Researcher: The target is a Uma2 family endonuclease from Saccharopolyspora, with a restriction endonuclease fold.

Its sequence is: MSIDLGGRRFTVQDLEAFPEDGRRYELVDGELLVGPVPGWPHQEALGALFVQLHRASPPECRVLSAPFAVRQDLWTELRPDILVARYTDLTMRSLRAAPVLAVEVASPSSRLNDISLRKAAHARLGTQHFWLVDPDLEVPSVTAWELVGGSDYQRVARVVGDELFEPERPFPVRFAPVDLVAGLRP

The starting design, a 69-residue minibinder, is: GPEYPLSPSERRALRKVLDAIAAPGATPHRREKLRQLLAQIADRAQARAEAGLGPEYDPPLDFDDDLEQ

Predicted complex (target, then binder):
């Protein structure tokens, strides 16, 4: 009987071997996920949201963006588009605790399965707040989930277009989805 | 964009390339050439996803000659 010695799970050290080609390389329980190089519309919407969060963030928190890593263990490392973390949880190059908030900014080609995998990984990690931003030019939206009972996300908000997004947690923030896509309009 | 899970052939090739990169005695030049193979694996997974195909579409991946260099 032979044993497949090449079958060990991929680790965070394996991610370091990849070239810096602009792709997002992540691990979920030893499974490699490869994300595309983001286009300028994704970057524009991300930047607009980053400004909103940075302005609203309390002094004990920091707002960071990909490629900054959230490293749970040897087999799971996530790189959310935006994260909010307590300052005291940060190391120079990674976050080894659950962020307070993780945000994903969808691209036109995003699939619900892709977002579900990332949200599930964040739930296991203990990320209290998860937001999905869809920067669709016609019908932009923000959807927010909050971790309930330590293991499951409950959708706590969904706003569309010019509706105000006004969560109290993780800290008060106020904007409309259209504010995030203003830079995408000619 | 969507995430690109790797196919079974890509996961096996990735493991072999990563092991070669980590091997004691690999020169910096050899490691750089091996890293280019990692990019090719990512390119293949991306092309499959862009064609609307899942990881079950998995034609043979031929890196054996590259790994022997």
């Amino acid at each position: 009987m032979s044993i497949d010695l090449g079958g060990r799970r991929f680790t965070v050290q394996d991610l370091e071997a990849f070239p810096e080609d602009g792709r997002r390389y992540e691990l979920v329980d030893g499974e490699l996920l490869v994300g595309p190089v983001p286009g300028w519309p994704h970057q524009e919407a991300l930047g607009a949201l980053f400004v909103q969060l940075h302005r609203a963030s309390p002094p004990e928190c920091r707002v960071l963006s990909a490629p900054f890593a959230v490293r749970q263990d040897l087999w799971t490392e996530l790189r959310p588009d935006i994260l909010v973390a307590r300052y005291t949880d940060l190391t120079m190059r990674s976050l080894r605790a659950a962020p307070v908030l993780a945000v994903e900014v969808a691209s036109p080609s995003s699939r619900l399965n892709d977002i579900s995998l990332r949200k599930a990984a964040h739930a296991r990690l203990g990320t209290q707040h998860f937001w999905l931003v869809d920067p669709d030019l016609e019908v932009p939206s923000v959807t927010a989930w909050e971790l309930v009972g330590g293991s499951d996300y409950q959708r706590v908000a969904r706003v569309v277009g010019d509706e105000l997004f006004e969560p109290e947690r993780p800290f008060p923030v106020r904007f409309a989805p259209v504010d995030l896509v203003a830079g995408l309009r000619p | 964009g969507p995430e690109y899970p790797l196919s079974p052939s890509e996961r096996r090739a990735l493991r072999k390339v990563l092991d070669a990169i980590a091997a004691p005695g690999a020169t910096p030049h050899r490691r750089e050439k091996l890293r280019q193979l990692l990019a090719q694996i990512a390119d293949r997974a991306q092309a499959r996803a862009e064609a609307g195909l899942g990881p079950e579409y998995d034609p043979p991946l031929d890196f054996d000659d590259d790994l022997e260099q």

Where does the binder sit?

Modeller: All structures and outcomes here are model predictions, untested by experiment. The site combines a hydrophobic patch around target F10 and F18 with a strand carrying L32, L33 and V34, bordered by charged residues. The binder's two helices cover the patch, and its N-terminal loop lies along the strand.

Researcher: How does predicted affinity change with P24N, in the binder's first helix?

Modeller: Predicted affinity rises sharply, and this variant becomes the baseline. Neither proline nor asparagine makes a lasting target contact here, but the pose shifts: binder L6 reaches target F10 and binder L18 reaches target F18, while binder Y4 loses its backbone hydrogen bond to target V34. Removing proline's backbone constraint may let the binder settle differently, though the contacts do not explain so large a gain.

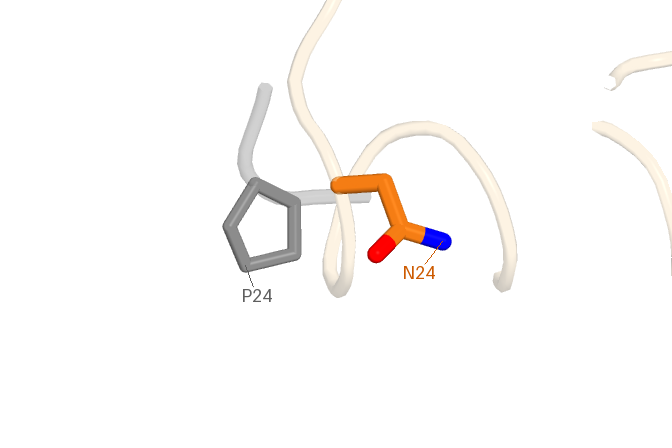
P24N, with the old binder laid onto the new pose and no target residue near enough to draw; close-ups show old side chains gray, new ones orange and target residues blue. In every panel, a dashed line is a polar contact in that particular model; some don't hold up in repeat predictions, and the text doesn't count them.

Researcher: Is L14F in the first helix, with L34G and A39G in the second, predicted to strengthen or weaken binding?

Modeller: It is predicted to weaken it greatly, so the baseline stays. In a shifted pose, binder F14 adds target F18 and L32 to its contact with F10. However, G34 gives up the leucine's packing against target A17 and F18, and position 39 still only grazes the target. Glycines may also destabilise the helix, but this variant cannot separate the causes.

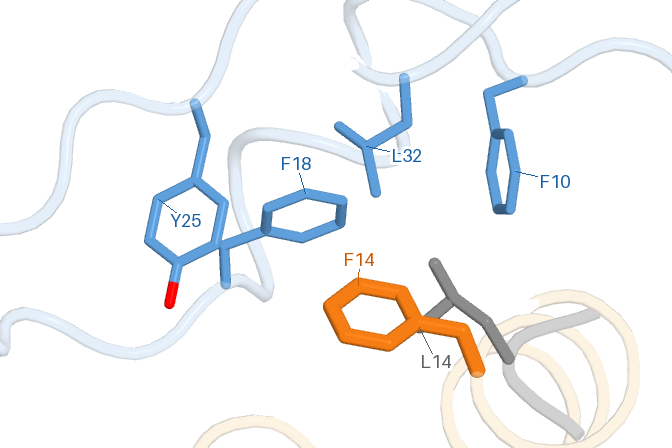
L14F beside target F10, F18, Y25 and L32.

Researcher: Summarise the binding consequence of E3M, in the N-terminal loop, with R15W, in the first helix.

Modeller: Predicted binding is enhanced, and both mutations are kept. Binder E3 only brushes the target, whereas M3 nestles against target R24, Y25, E26, L33, V34 and R118. Binder R15 has a salt bridge to target D14 but lies near the like-charged R8; W15 instead rests against target R8, R9, F10 and D14. The pose shifts, and binder G1 gains backbone hydrogen bonds to target H42, D81 and V105. Better packing and less repulsion plausibly help, though neither mutation can be credited alone.

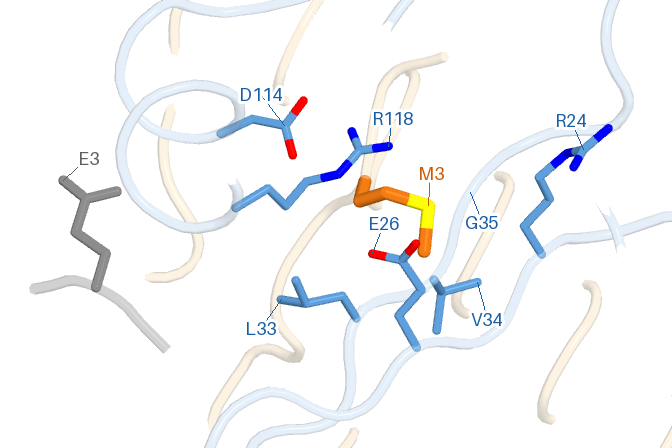
E3M among target R24, E26, L33, V34 and R118, with the old binder laid onto the new pose.

Researcher: What happens to predicted affinity with L14V and A49L?

Modeller: Predicted affinity falls, and neither is kept. Binder V14 still touches target F10. In the second helix, position 49 trades target R111 for packing and a backbone hydrogen bond with S109, while binder Y4 loses its own hydrogen bond to that serine. This exchange could be costly, as could valine's weaker preference for helices.

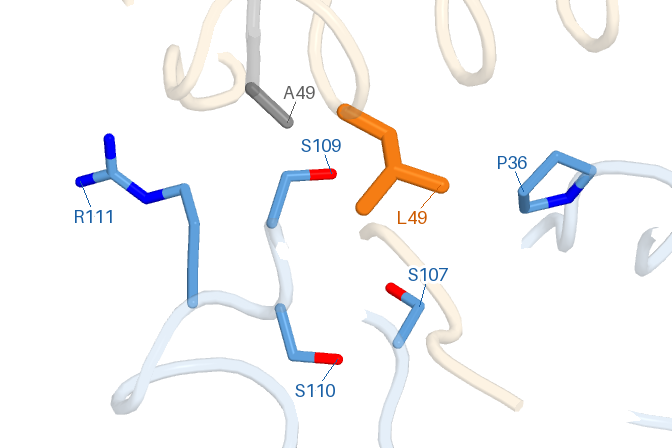
A49L near target S109, S110 and R111.

Researcher: Should P2N with W15F strengthen or weaken binding?

Modeller: Neither; predicted binding stays about the same, and the baseline is unchanged. Binder P2 packs against target P36 and S110, which asparagine only skims. F15 retains target R8, R9 and F10 but loses D14. A smaller aromatic ring therefore seems adequate at 15, unless the mutations offset each other.

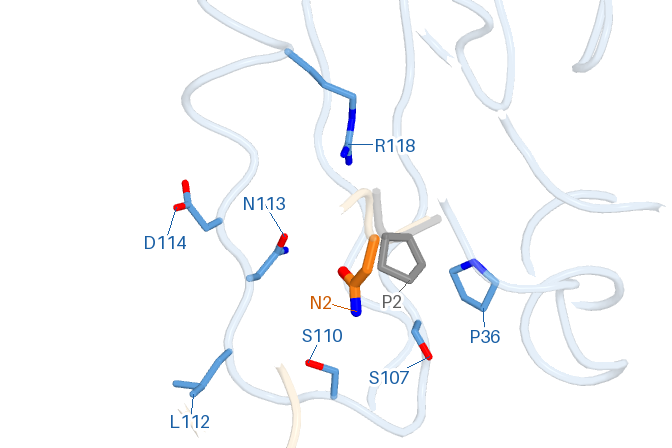
P2N near target P36, S107 and S110.

Researcher: What is the consequence for binding of L14Y with A42L?

Modeller: Reduced binding is predicted, so both are dropped. Binder Y14 adds a hydrogen bond to target D14, and position 42, in the second helix, moves from target R23 to F18, P19, Y25 and V34. The pose shifts, and binder G1 loses its bonds to target H42, D81 and V105. The larger side chains may gain local contacts at the price of dislodging the N-terminus.

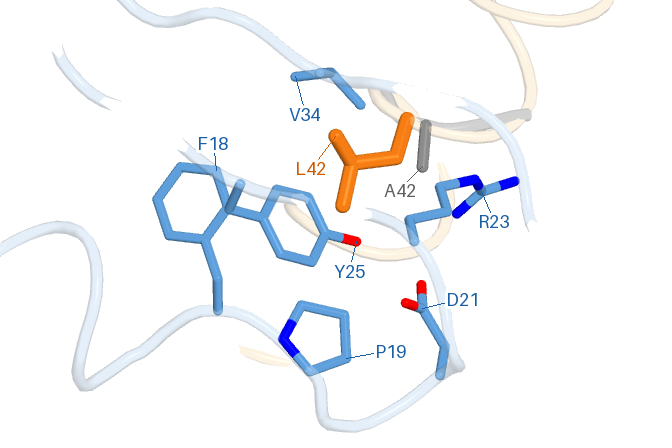
A42L near target F18, P19, R23, Y25 and V34, with the old binder laid onto the new pose.

Researcher: Describe the change in predicted affinity from Y4W, A42V and L61I.

Modeller: Predicted affinity rises, and all three enter the baseline. Binder W4 keeps the backbone hydrogen bond that Y4 makes to target V34 in the preceding baseline. It also bonds to the backbone of target S109 and extends its packing from P36 to G35, S109 and R111. Binder V42 keeps target R23 and adds V34 and P36, while loop position 61 has no stable target contact either way. Fuller hydrophobic cover around target P36 is a likely reason, though no mutation is isolated.

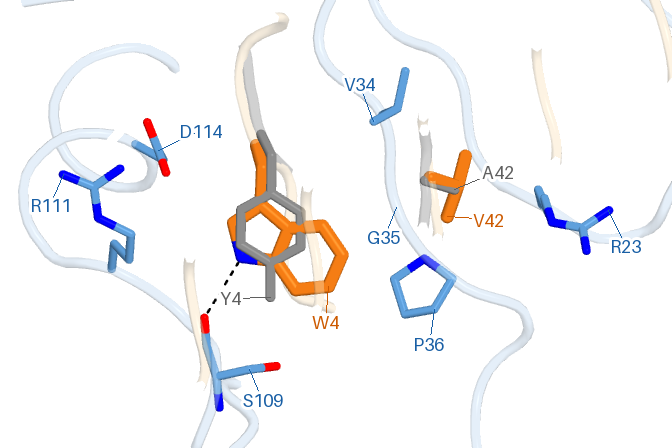
Y4W and A42V around target R23, V34, G35, P36, S109 and R111.

Researcher: Is the M3D, L6R and L14V variant expected to bind more strongly or more weakly?

Modeller: It is expected to bind far more weakly and is set aside. Binder D3 loses methionine's broad packing and sits near the like-charged target D114. Binder R6 forms a salt bridge with that aspartate but abandons target L32 and V34, while V14 still meets target F10. The pose moves and binder G1 loses hydrogen bonds. Charges appear to be poor replacements for this loop's hydrophobic side chains.

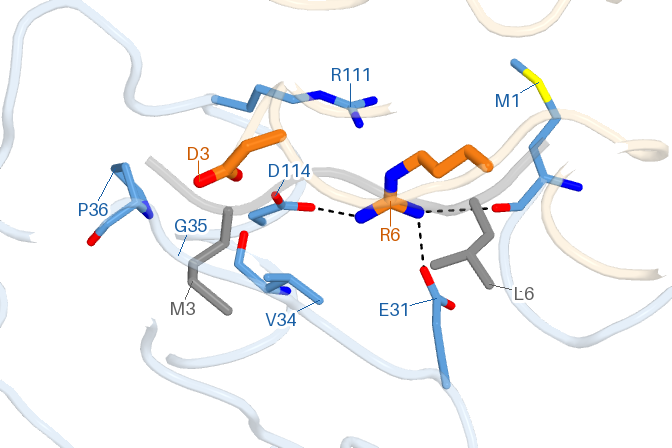
M3D and L6R near target V34, P36 and D114, with the old binder laid onto the new pose.

Researcher: Summarise the effect of L34G, V42A and E50I, all in the second helix.

Modeller: Predicted binding is greatly reduced, and the baseline stands. No reliable pose emerges, so the new contacts are unknown. In the baseline, binder L34 covers target A17 and F18, V42 meets target R23, V34 and P36, and E50 hardly reaches target S109. Trimming the first two plausibly removes support for the helix.

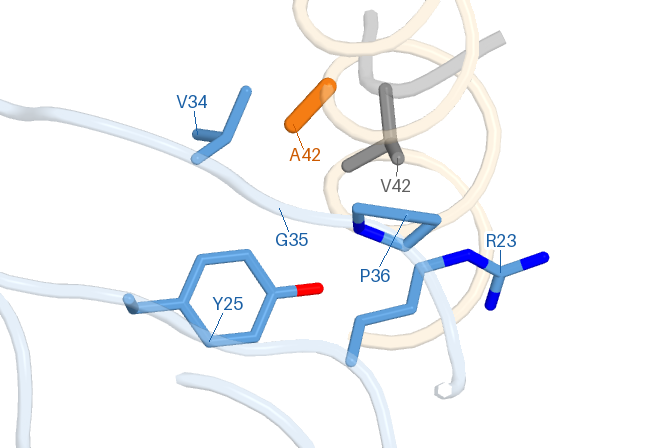
V42A near target R23, V34 and P36, with the variant laid onto the earlier design's pose.

Researcher: How does predicted affinity respond to L6K, R11P and L38Y?

Modeller: Predicted affinity falls steeply, so none is retained. The binder cannot be placed with confidence, leaving only the old contacts as clues. Binder L6 lies against target L32 and V34, R11 forms a salt bridge with target E31, and L38 sits against target F18, P19 and Y25. A charge on a hydrophobic surface, a proline in a helix or a bulky ring could each be disruptive.

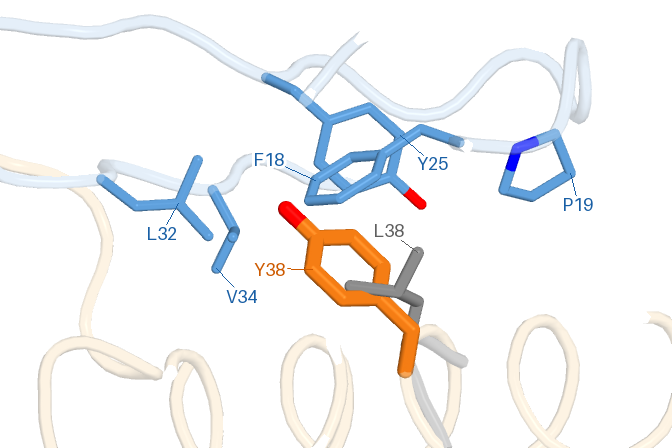
L38Y near target F18, P19 and Y25, with the variant laid onto the earlier design's pose.

Researcher: Are P2F, M3H and W15V together predicted to strengthen or weaken binding?

Modeller: They are predicted to weaken it and are not carried forward. Binder H3 keeps much of methionine's packing and adds hydrogen bonds to target R24, E26 and R118. However, F2 retains only target S110, losing P36 and S107, and V15 retains only target F10. The lost packing may outweigh the new polar bonds, so histidine's own effect remains open.

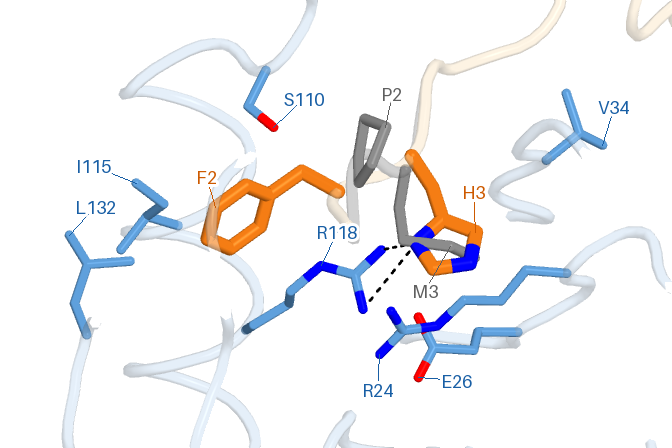
M3H and P2F near target R24, E26, V34, S110 and R118.

Researcher: What does R35F, in the second helix, do to binding?

Modeller: Predicted binding is much reduced, so arginine stays. Binder R35 leans on target P19, whereas phenylalanine contacts target A17. Farther off, binder G1 loses its hydrogen bonds to target H42, D81 and R118. The local swap hardly explains so large a drop, which may reflect the disturbed N-terminus.

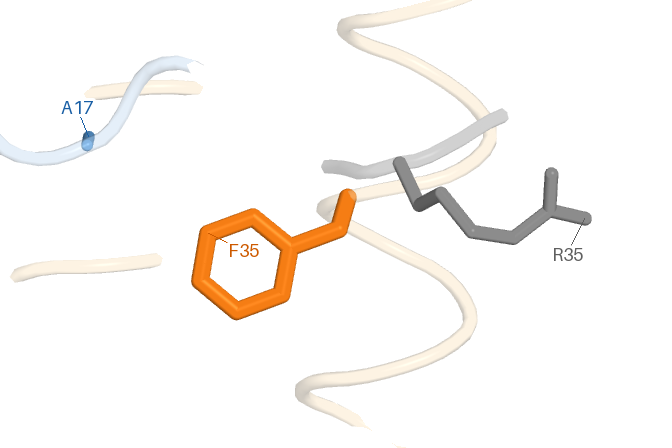
R35F beside target A17, with the old binder laid onto the new pose.

Researcher: Describe the change in predicted affinity from D19N, in the first helix.

Modeller: Predicted affinity holds steady, and the baseline keeps D19. Its salt bridge to target R8 becomes a hydrogen bond from asparagine, suggesting that a neutral polar partner serves this arginine about as well as a charged one.

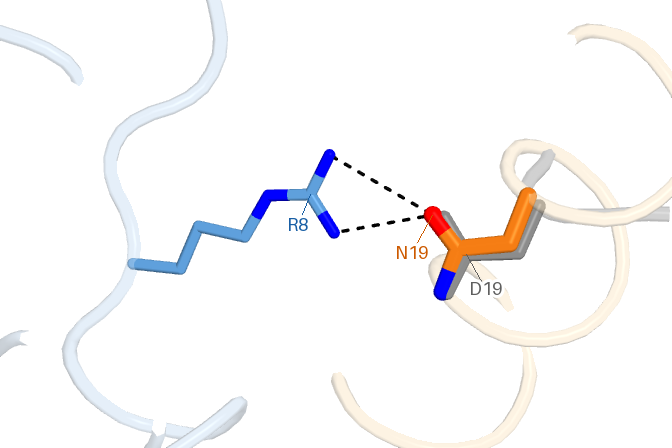
D19N beside target R8.

Researcher: Does L38I strengthen or weaken modelled binding?

Modeller: Neither; modelled binding is about the same, and L38 stays. Isoleucine meets the same target residues, F18, P19 and Y25, so this hydrophobic surface seems to accept either branching pattern at this size.

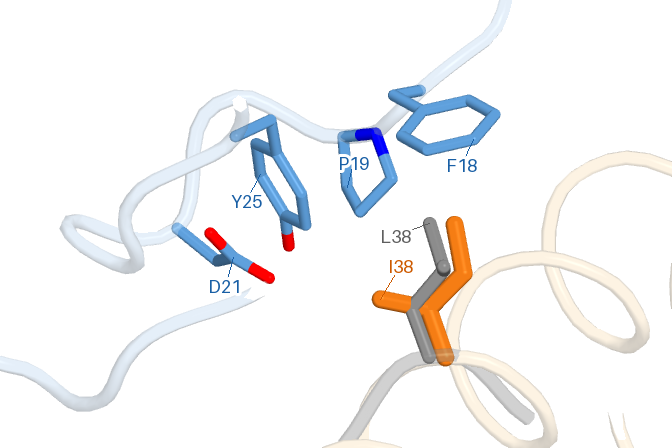
L38I beside target F18, P19, D21 and Y25.

Researcher: Summarise the binding consequence of R11Y, L14Y and L38Y.

Modeller: Sharply reduced binding is predicted, and the variant is discarded. It has no trustworthy pose. Tyrosine cannot reproduce binder R11's salt bridge to target E31, and the rings at 14 and 38 may crowd the leucines' former places against target F10, F18 and Y25. Their separate effects are unknown.

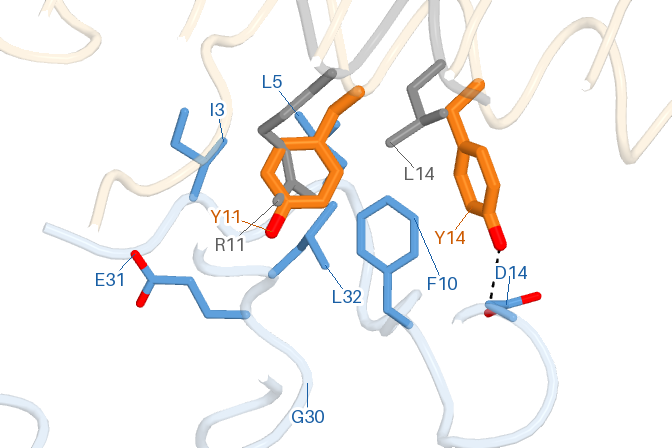
R11Y and L14Y near target F10, D14, E31 and L32.

Researcher: What change in predicted affinity comes with L6I?

Modeller: Predicted affinity is essentially unchanged, so the baseline keeps L6. Isoleucine preserves the packing against target L32 and V34 and adds F10, while binder P2 and W4 lose packing with target S107 and S109, respectively. Either aliphatic side chain appears to suit the strand.

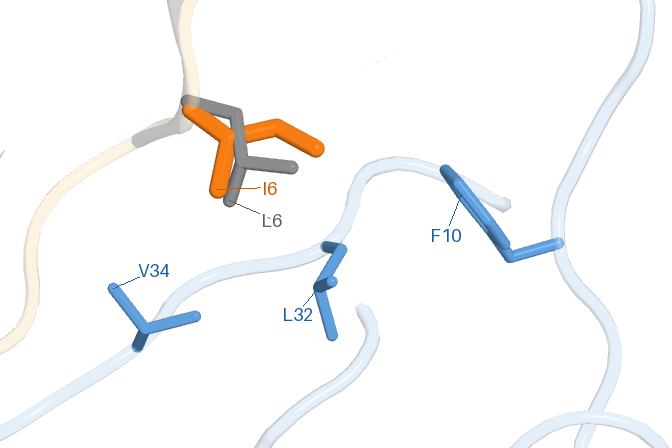
L6I beside target F10, L32 and V34.

Researcher: Is V42Y predicted to strengthen or weaken binding?

Modeller: It is predicted to weaken it, and valine stays. Tyrosine keeps target R23, V34 and P36 and adds G35, but binder W4 loses its packing and hydrogen bond with target S109. The ring may compete with W4 for room around target P36.

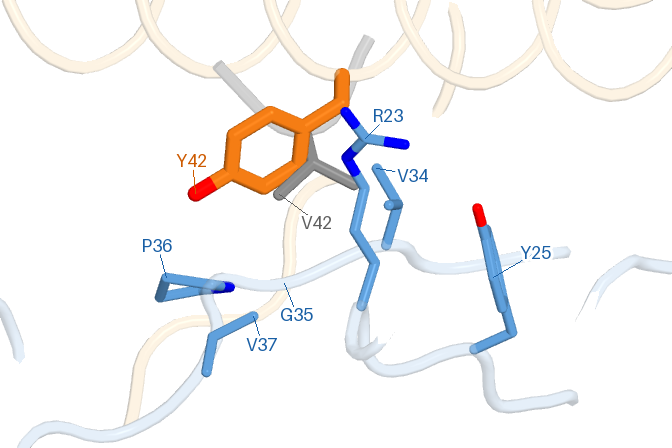
V42Y near target R23, V34, G35 and P36.

Researcher: What is the binding consequence of L14F by itself?

Modeller: Predicted binding is reduced, so leucine stays. Phenylalanine reaches target F18 and L32 as well as F10, while binder P2 loses target S107. These contacts do not clearly explain the decline, though the ring may fit less comfortably. The drop is smaller than with L34G and A39G alongside, hinting that the glycines carry their own cost, although the baselines differ.

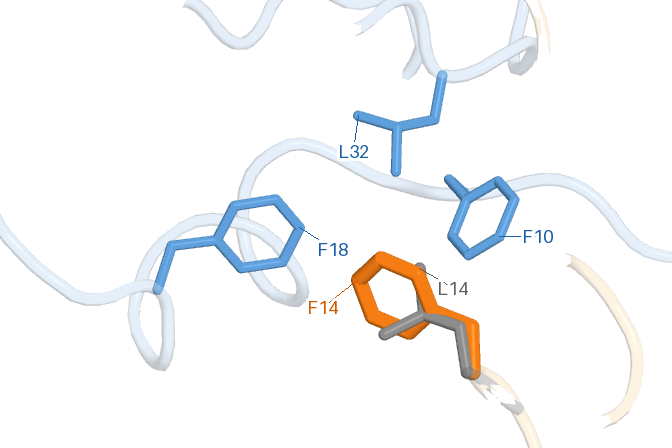
L14F beside target F10, F18 and L32.

Researcher: Which design is best overall?

Modeller: The baseline carrying E3M, Y4W, R15W, P24N, A42V and L61I. It is predicted to bind far better than the start, with a confidently modelled interface.

Its sequence is: GPMWPLSPSERRALWKVLDAIAANGATPHRREKLRQLLAQIVDRAQARAEAGLGPEYDPPIDFDDDLEQ

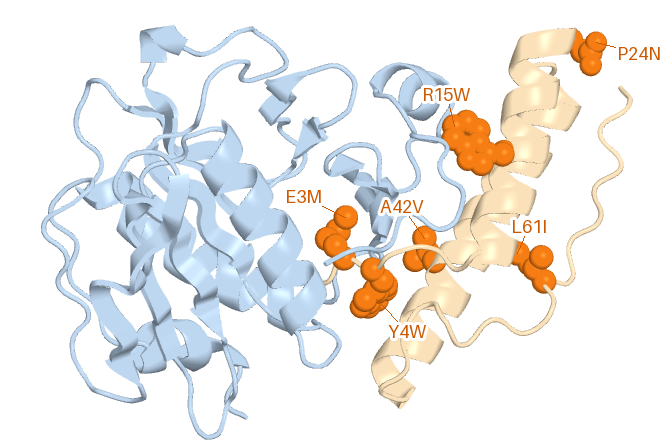
The whole final complex, with the target pale blue, the binder pale orange and side chains that differ from the start as orange spheres.

Researcher: What does this target want from a binder?

Modeller: The predictions favor an N-terminal loop held by backbone hydrogen bonds at binder positions 1 and 4. They favor methionine at 3 against the target's strands, tryptophan at 4 over target P36, and leucine or isoleucine at 6 against target L32 and V34.

In the binder's first helix, they favor arginine at 11 facing target E31, leucines at 14 and 18 and an aromatic at 15 around target F10, and a polar partner at 19 for target R8. Asparagine is preferred to proline at 24, despite making no steady contact. In the second helix, they favor L34, R35 and leucine or isoleucine at 38 around target F18 and P19, with a compact valine at 42.

The predictions argue against phenylalanine at binder positions 14 or 35 and tyrosine at 42. Combined variants also warn, less certainly, against charges at 3 and 6, proline at 11, glycine at 34 and tyrosine at 38. Extra local contacts often fail to improve predicted binding, particularly when the N-terminal loop loses its hydrogen bonds.